# A minibinder against a PilZ domain-containing protein

The target was a PilZ domain-containing protein.

Target sequence: MQRRDFFRQPIPASISAQCYVPTANRSDESAIPIVDISYGGLGLLGIHPDFELDSGQLLRGCRVELGSLGIIHCDLLIGSQSAVTLKNGIATVRTSCKFQHLTSNAKNLLQRFIFLLEQQSLNSK

Starting binder sequence: SEYRRYREAMRKKLGDEEFRKVIRAHFQLVQKNFSLDLDIKPVSPESFFKQMSSMLNNPEVQEILKSQ

Folding the sequences together gives this model.
């Protein structure tokens, strides 16, 4: 059994990264911002009006936007939630999610995206 | 958890439809401010409950609710 404790890379605001979650009952779908990402998962920001993001819940058929590199399709297993605040004092929630059912192409795109984020972090010292 | 307790209390107080409108307005506010402000910091459960309660009085949240 391998551990899945990967370092999470913050996603700068200049990079468009959002998770689109399908809703069965609505035509006005909203994207959920992604605040960090790793090889094993991502963090979602906000308290969503249409979903209760409870630990153990599986979000099926998600589309994860990785900036200009493209979109991966996966399921997301909801982990823990933590209370957070934005710089201006707005309180909200960060939800930890684990990738499920990644294809080989999705894994490749994810690895490329994380590599670019890591290079940006190293070059900014 | 503290945010689940907050949601359960407010849903019971407001009813499902009104609660959903409040959370939608709050979600929109978070998205607007996230794209402008990336400094995300953890907070204690007591601070979270206090801040979420005060957000009901936020003029931007009230403006969104009144546009409904």
């Amino acid at each position: 059994m391998q551990r899945r404790d990967f370092f999470r890379q913050p996603i700068p605001a200049s990079i468009s990264a959002q998770c689109y979650v399908p809703t069965a009952n609505r035509s006005d779908e909203s994207a959920i911002p992604i605040v960090d990402i790793s090889y094993g998962g991502l963090g979602l920001l906000g308290i969503h009006p249409d979903f209760e993001l409870d630990s153990g819940q599986l979000l099926r058929g998600c589309r994860v936007e990785l900036g200009s590199l493209g979109i991966i399709h996966c399921d997301l297993l909801i982990g823990s939630q933590s209370a957070v605040t934005l710089k201006n004092g707005i309180a909200t929630v960060r939800t930890s999610c684990k990738f499920q059912h990644l294809t080989s192409n999705a894994k490749n795109l994810l690895q490329r995206f994380i590599f670019l984020l890591e290079q940006q972090s190293l070059n900014s010292k | 958890s503290e945010y689940r307790r907050y949601r359960e209390a407010m849903r019971k107080k407001l009813g499902d439809e009104e609660f959903r409108k409040v959370i939608r307005a709050h979600f929109q506010l978070v998205q607007k401010n996230f794209s402008l402000d990336l400094d995300i910091k953890p907070v204690s459960p007591e601070s979270f409950f206090k801040q979420m309660s005060s957000m009901l009085n936020n003029p931007e949240v009230q403006e969104i609710l009144k546009s409904q």

Every structure and effect on binding described here was computed rather than measured in an experiment.

## The binder's first two helices and short strand

The first mutant, R7L+Q31K, performed about as well in silico as the starting design, which was kept. In binder helix 1, R7 had only grazed the target's E52, whereas leucine rested against target I47. In helix 2, K31 retained the contact with target P33 and added hydrogen bonds to the backbone of target D28 and A31. These new contacts brought no net benefit.

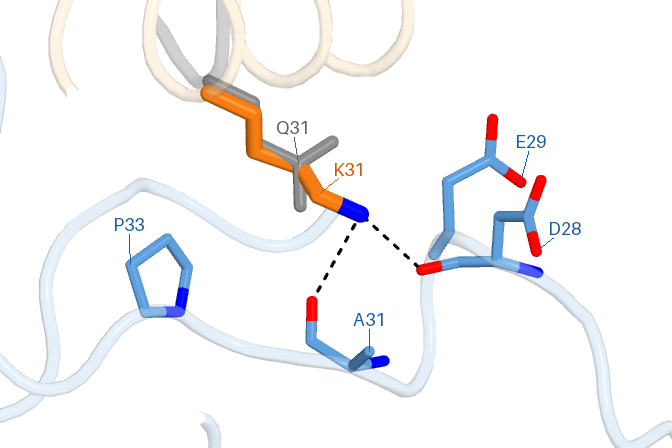
Q31K near target D28, A31 and P33, with the old side chain gray, the new one orange and target residues blue. Each close-up shows one of several predicted models, with close polar atoms joined by dashes; the description keeps to bonds found in a majority of the models.

N33S+K41S outperformed the starting design in silico and became the best design so far. Serine at helix 2 position 33 preserved the hydrogen bond to target N88 but gave up packing against N88 and I90. In the binder's strand, S41 kept the main-chain hydrogen bond to target T85. Smaller side chains thus sufficed for both bonds, though the contacts did not explain the gain.

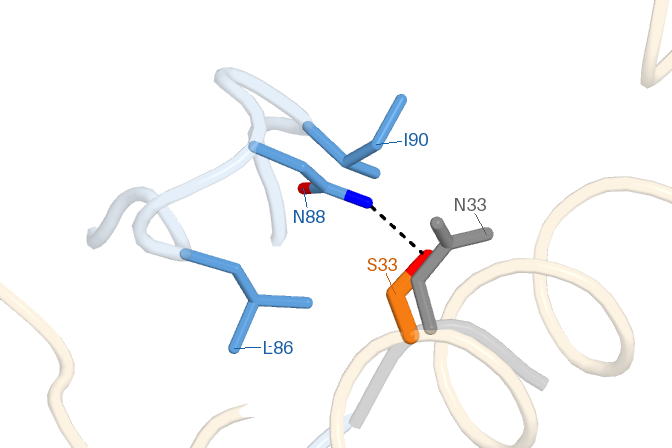
N33S beside target L86, N88 and I90.

D37Y+V43K underperformed the best design so far by a wide margin in silico, and its placement was uncertain. Binder loop residue D37 had leaned on target K87. V43 had hydrogen-bonded to the backbone of target A83 while lying against A83, V84 and T85. A charged lysine may have suited that largely nonpolar spot poorly, but the tyrosine could also have been responsible.

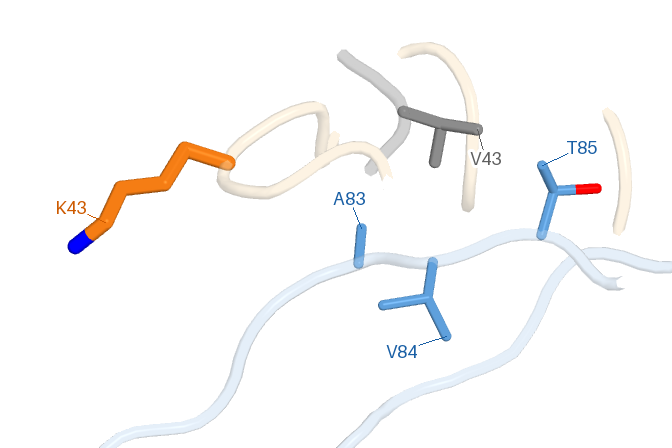
V43K near target A83, V84 and T85, with the mutant laid onto the earlier design's pose.

## The binder's second and third helices and the strand between them

Q31G+Q51L also underperformed heavily in silico. Glycine lost Q31's hydrogen bond to the backbone of target A31 and most of its contact with P33. In helix 3, L51 met target I47 and T92 instead of A91. The binder shifted, and its strand lost the hydrogen bond to target T85. Glycine's tendency to destabilize helices may have contributed.

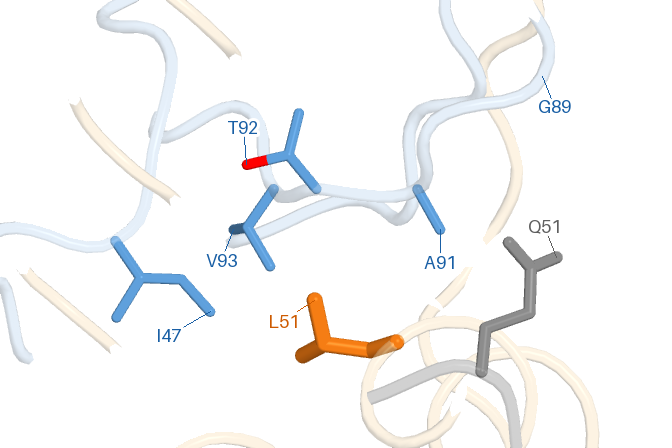
Q51L among target I47, A91, T92 and V93.

With R24I+P42S, the design underperformed severely in silico and could not be placed reliably. R24 in helix 2 had covered target P49 and formed a salt bridge with D50, while binder P42 had only brushed target A83 and V84. Replacing the rigid proline may have loosened the strand, although the two swaps could not be separated.

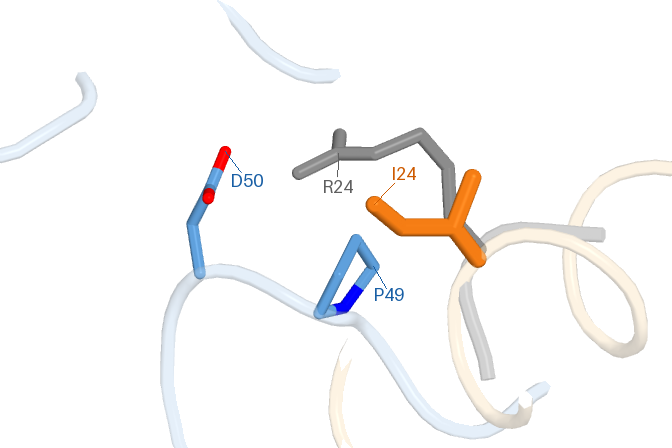
R24I beside target P49 and D50.

S33R+F48V underperformed the best design so far in silico. R33 touched target I90 but lost the hydrogen bond to N88. In helix 3, F48 had spanned target I47, A83, T92 and V93, whereas valine reached A83, A91 and T92. The smaller side chain probably filled this hydrophobic patch less completely.

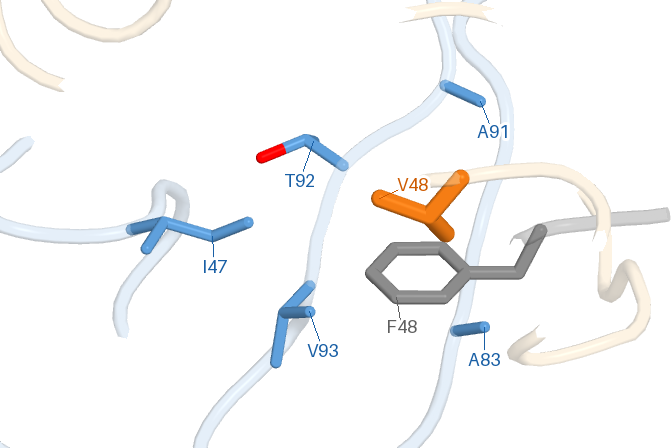
F48V against target I47, A83, A91, T92 and V93.

The mutant R20E+S41D greatly underperformed in silico. Reversing the charge at helix 2 position 20 removed the salt bridge to target D50 and left no lasting contact. D41 lost the main-chain hydrogen bond to target T85. Glutamate may have been unwelcome near an acidic residue, and aspartate, which tends to disfavor strands, may have disturbed the pairing.

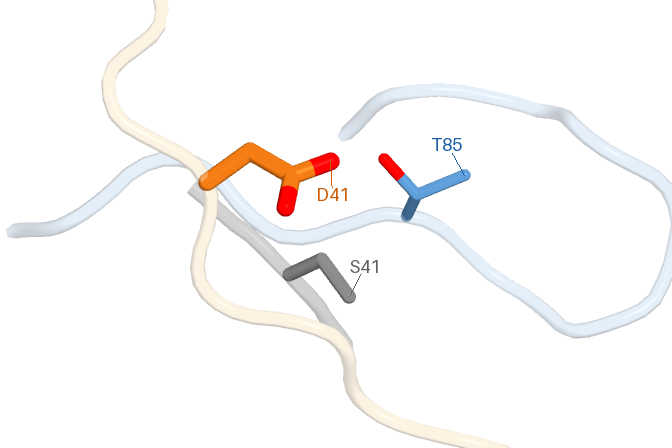
S41D beside target T85, with the old binder laid onto the new pose.

R24W+I40M likewise underperformed by a large margin in silico. W24 lay against target H48 and P49 without the D50 salt bridge, and nearby binder F27 lost contact with target G46 and P49. In the strand, M40 kept isoleucine's contacts with target V35 and V84 and added L86. The bulky tryptophan may have displaced F27, or flexible methionine may have supported the strand less well.

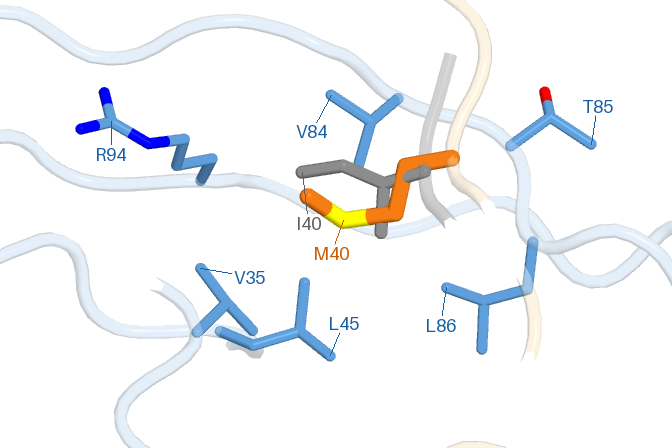
I40M among target V35, L45, V84 and L86.

S41Y+F48N underperformed in silico. Y41 maintained the backbone bond to target T85 and added contact with K87. N48 hydrogen-bonded to the backbone of target V84 and T92 but abandoned I47 and V93. Both replacements of F48 had now lost these same hydrophobic partners, suggesting that polar bonds were a poor substitute for the ring.

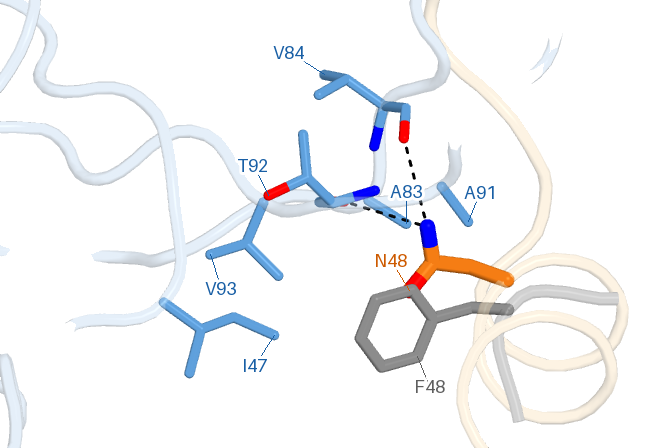
N48 from the F48N swap, near target I47, A83, V84, T92 and V93.

## The binder's first helix, second helix and strand-flanking loops

Y3L+R20Q roughly matched the best design so far in silico and was not adopted. L3 in helix 1 retained tyrosine's contacts with target I47 and V93 but not Q81. Q20 exchanged the salt bridge to target D50 for a hydrogen bond to the P49 backbone. That bridge therefore seemed dispensable, and its loss alone was unlikely to explain the result for R20E+S41D.

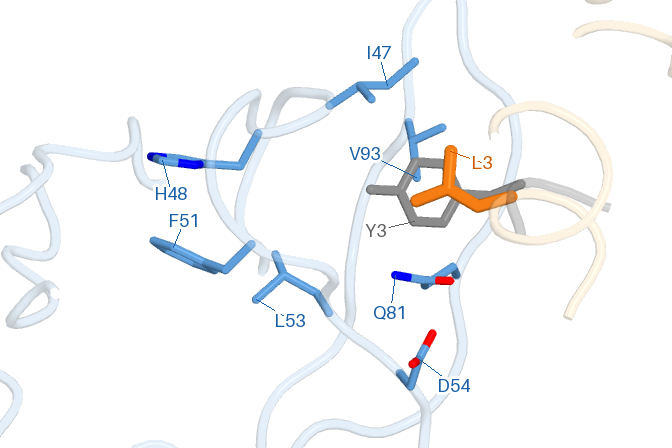
Y3L near target I47, Q81 and V93.

R7W+D39Y sharply underperformed in silico. W7 moved from target E52 onto I47, which binder Y3 ceased to touch. Loop residue 39, previously at the fringe of the interface, gained packing and a main-chain hydrogen bond with target K87. Tryptophan may have crowded Y3, but the contacts did not clearly account for so large a drop.

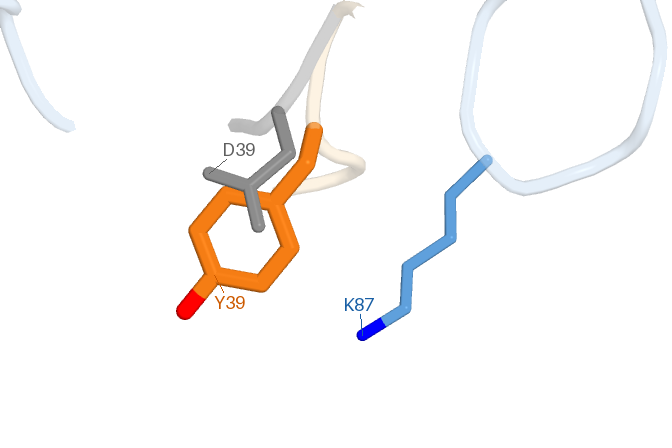
D39Y beside target K87.

R24A+D37K made little difference in silico, so the best design so far stayed unchanged. A24 still touched target P49 without bridging to D50, and K37 turned from target K87 toward A13 and S14. Since alanine was tolerated, the earlier losses involving position 24 more plausibly reflected side-chain shape or the accompanying swaps than a missing charge.

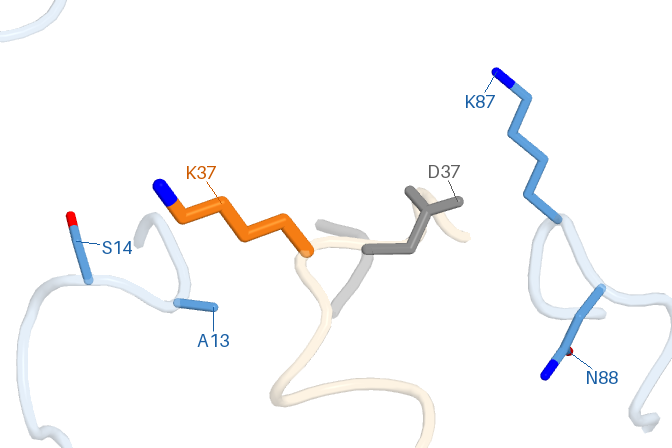
D37K near target A13, S14, K87 and N88.

V30L+P42Y underperformed dramatically in silico. V30 in helix 2 had fitted against target L45 and T92, but leucine kept only L45. Y42 reached target S82 and V84. Meanwhile binder F34 came away from target V35 and L45, and binder Q31 from target P33, as though the longer leucine had propped the helix off the surface.

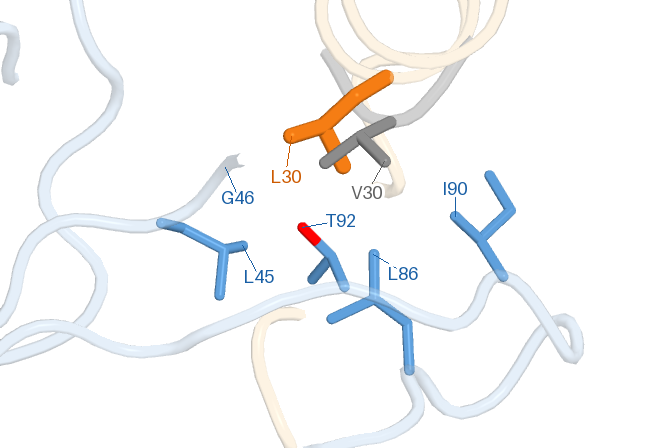
V30L among target L45, L86, I90 and T92.

D37F+D39M substantially underperformed in silico and yielded no trustworthy arrangement of the complex. Both binder aspartates had been near target K87, and both became hydrophobic. Because lysine had been tolerated at 37, this loop may have needed polar character more than negative charge.

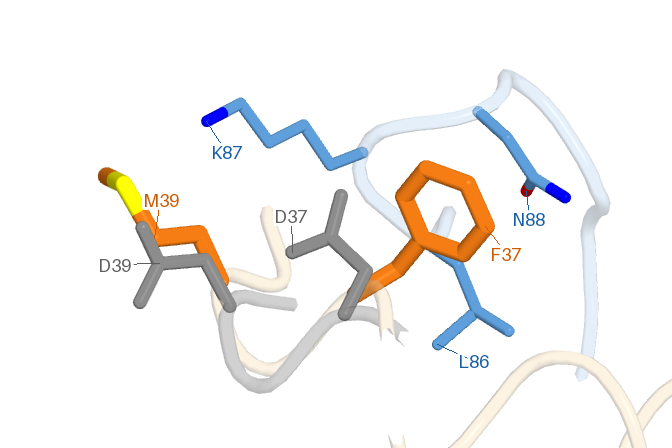
D37F+D39M near target L86, K87 and N88.

## The binder's N-terminal helix and the target's strand and acidic patch

Y3R+V43I outperformed the best design so far in silico and took its place, carrying N33S+K41S along. R3 left target I47 and V93 to lie along Q81, S82 and A83, hydrogen-bonding to the Q81 backbone. I43 kept valine's contacts with a slightly larger branched side chain. Binder R4 also formed salt bridges with target E52 and D54. Better anchoring of helix 1 was a plausible cause, though neither swap was tested alone.

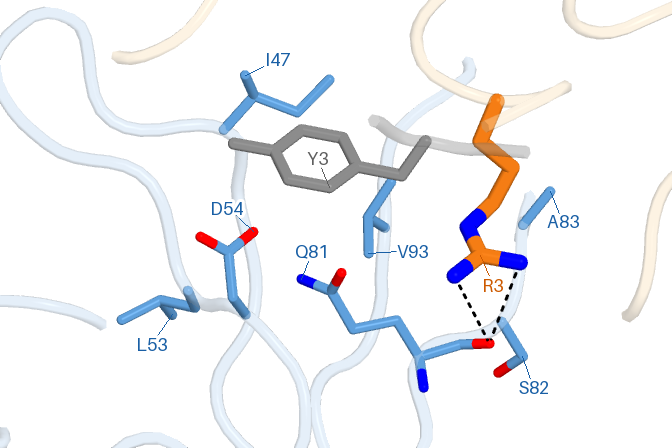
Y3R near target I47, Q81, S82, A83 and V93.

S1E+R7L underperformed this new best design so far in silico. Binder position 1 made no persistent contact as either residue. L7 traded a salt bridge with target E52 for contact with I47, and binder R4 also lost its bridge to E52. R7L had appeared harmless earlier, when R7 only grazed E52, so its cost may have depended on that bridge being present.

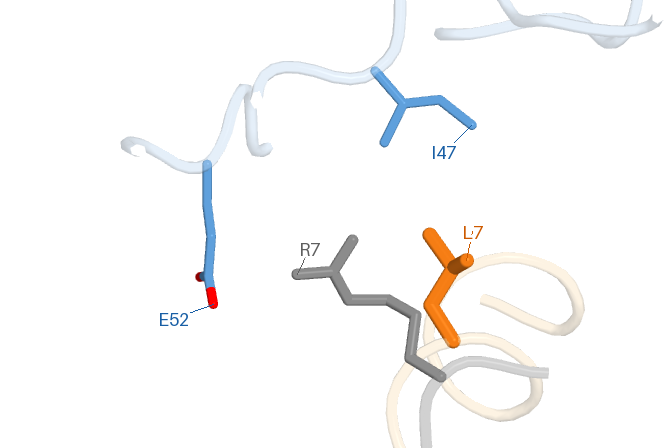
R7L near target I47 and E52.

R24H+P42Y also underperformed in silico. H24 stayed on target P49 without the D50 salt bridge, Y42 again touched target S82 and V84, and binder F27 lost target I47. Every mutant lacking P42 had fared worse, hinting at a structural role for proline, although each carried another swap.

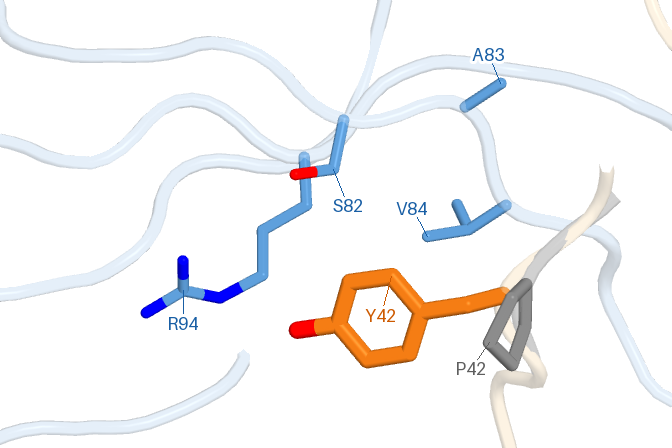
P42Y near target S82, A83 and V84.

R4K+D37N outperformed the best design so far in silico and replaced it. K4 preserved the salt bridges to target E52 and D54, while N37 gave up aspartate's contact and salt bridge with target K87. Binder R24 gained a bridge to target E29, albeit close to the positively charged R26. The swapped residues' own contacts offered no clear reason for the improvement.

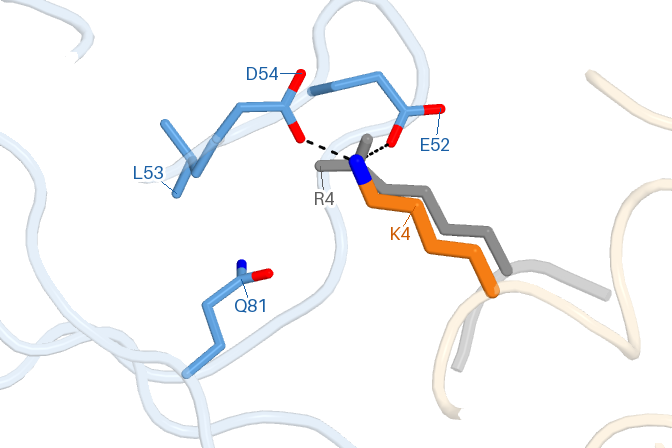
R4K beside target E52 and D54.

R3W+N37D underperformed in silico and was set aside. W3 returned to target I47 and V93, losing the hydrogen bond to Q81, and the restored D37 made no stable contact. Binder K4 lost its bridge to target E52, and binder R24 its bridge to target E29. This fitted the idea that arginine at 3 positioned helix 1 better than a hydrophobic residue did.

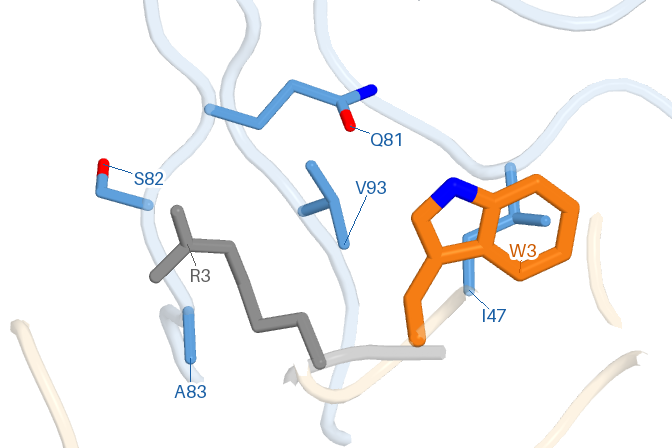
R3W near target I47, Q81, A83 and V93.

## The whole interface

The best design overall carried Y3R+R4K+N33S+D37N+K41S+V43I. It far outperformed the starting design in silico, and its interface was predicted with confidence.

Final binder sequence: SERKRYREAMRKKLGDEEFRKVIRAHFQLVQKSFSLNLDISPISPESFFKQMSSMLNNPEVQEILKSQ

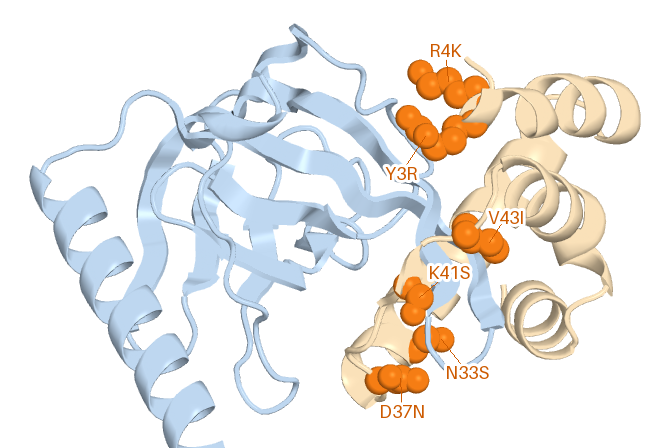
The final complex, with the target pale blue, the binder pale orange and side chains that differ from the start as orange spheres.

The predictions favored a closely fitted hydrophobic core. Binder F27 covered target I32 and G46 through P49, V30 met target L45 and T92, and F34 met target P33, V35 and L45. Binder I40 lay against target V35, L45, V84 and L86, and F48 against target A83, A91, T92 and V93. F27 and F34 were never varied, so their importance was inferred from contacts alone.

Beside this core, the models favored main-chain pairing of binder D39, S41 and I43 with target K87, T85 and A83, with proline at 42 and a branched hydrophobic residue at 43. They also favored serine at 33 for target N88, a polar residue at 37, arginine at 3 for the target Q81 backbone, and positive side chains at 4 and 7 facing the target's acidic E52 and D54 patch. Salt bridges to target D50 appeared optional.

With the caveat that every swap was tested in a pair, the predictions argued against aromatics at binder positions 37 and 39, bulky replacements at 24, leucine at 30, glycine at 31, aspartate at 41, lysine at 43, and any loss of the ring at 48.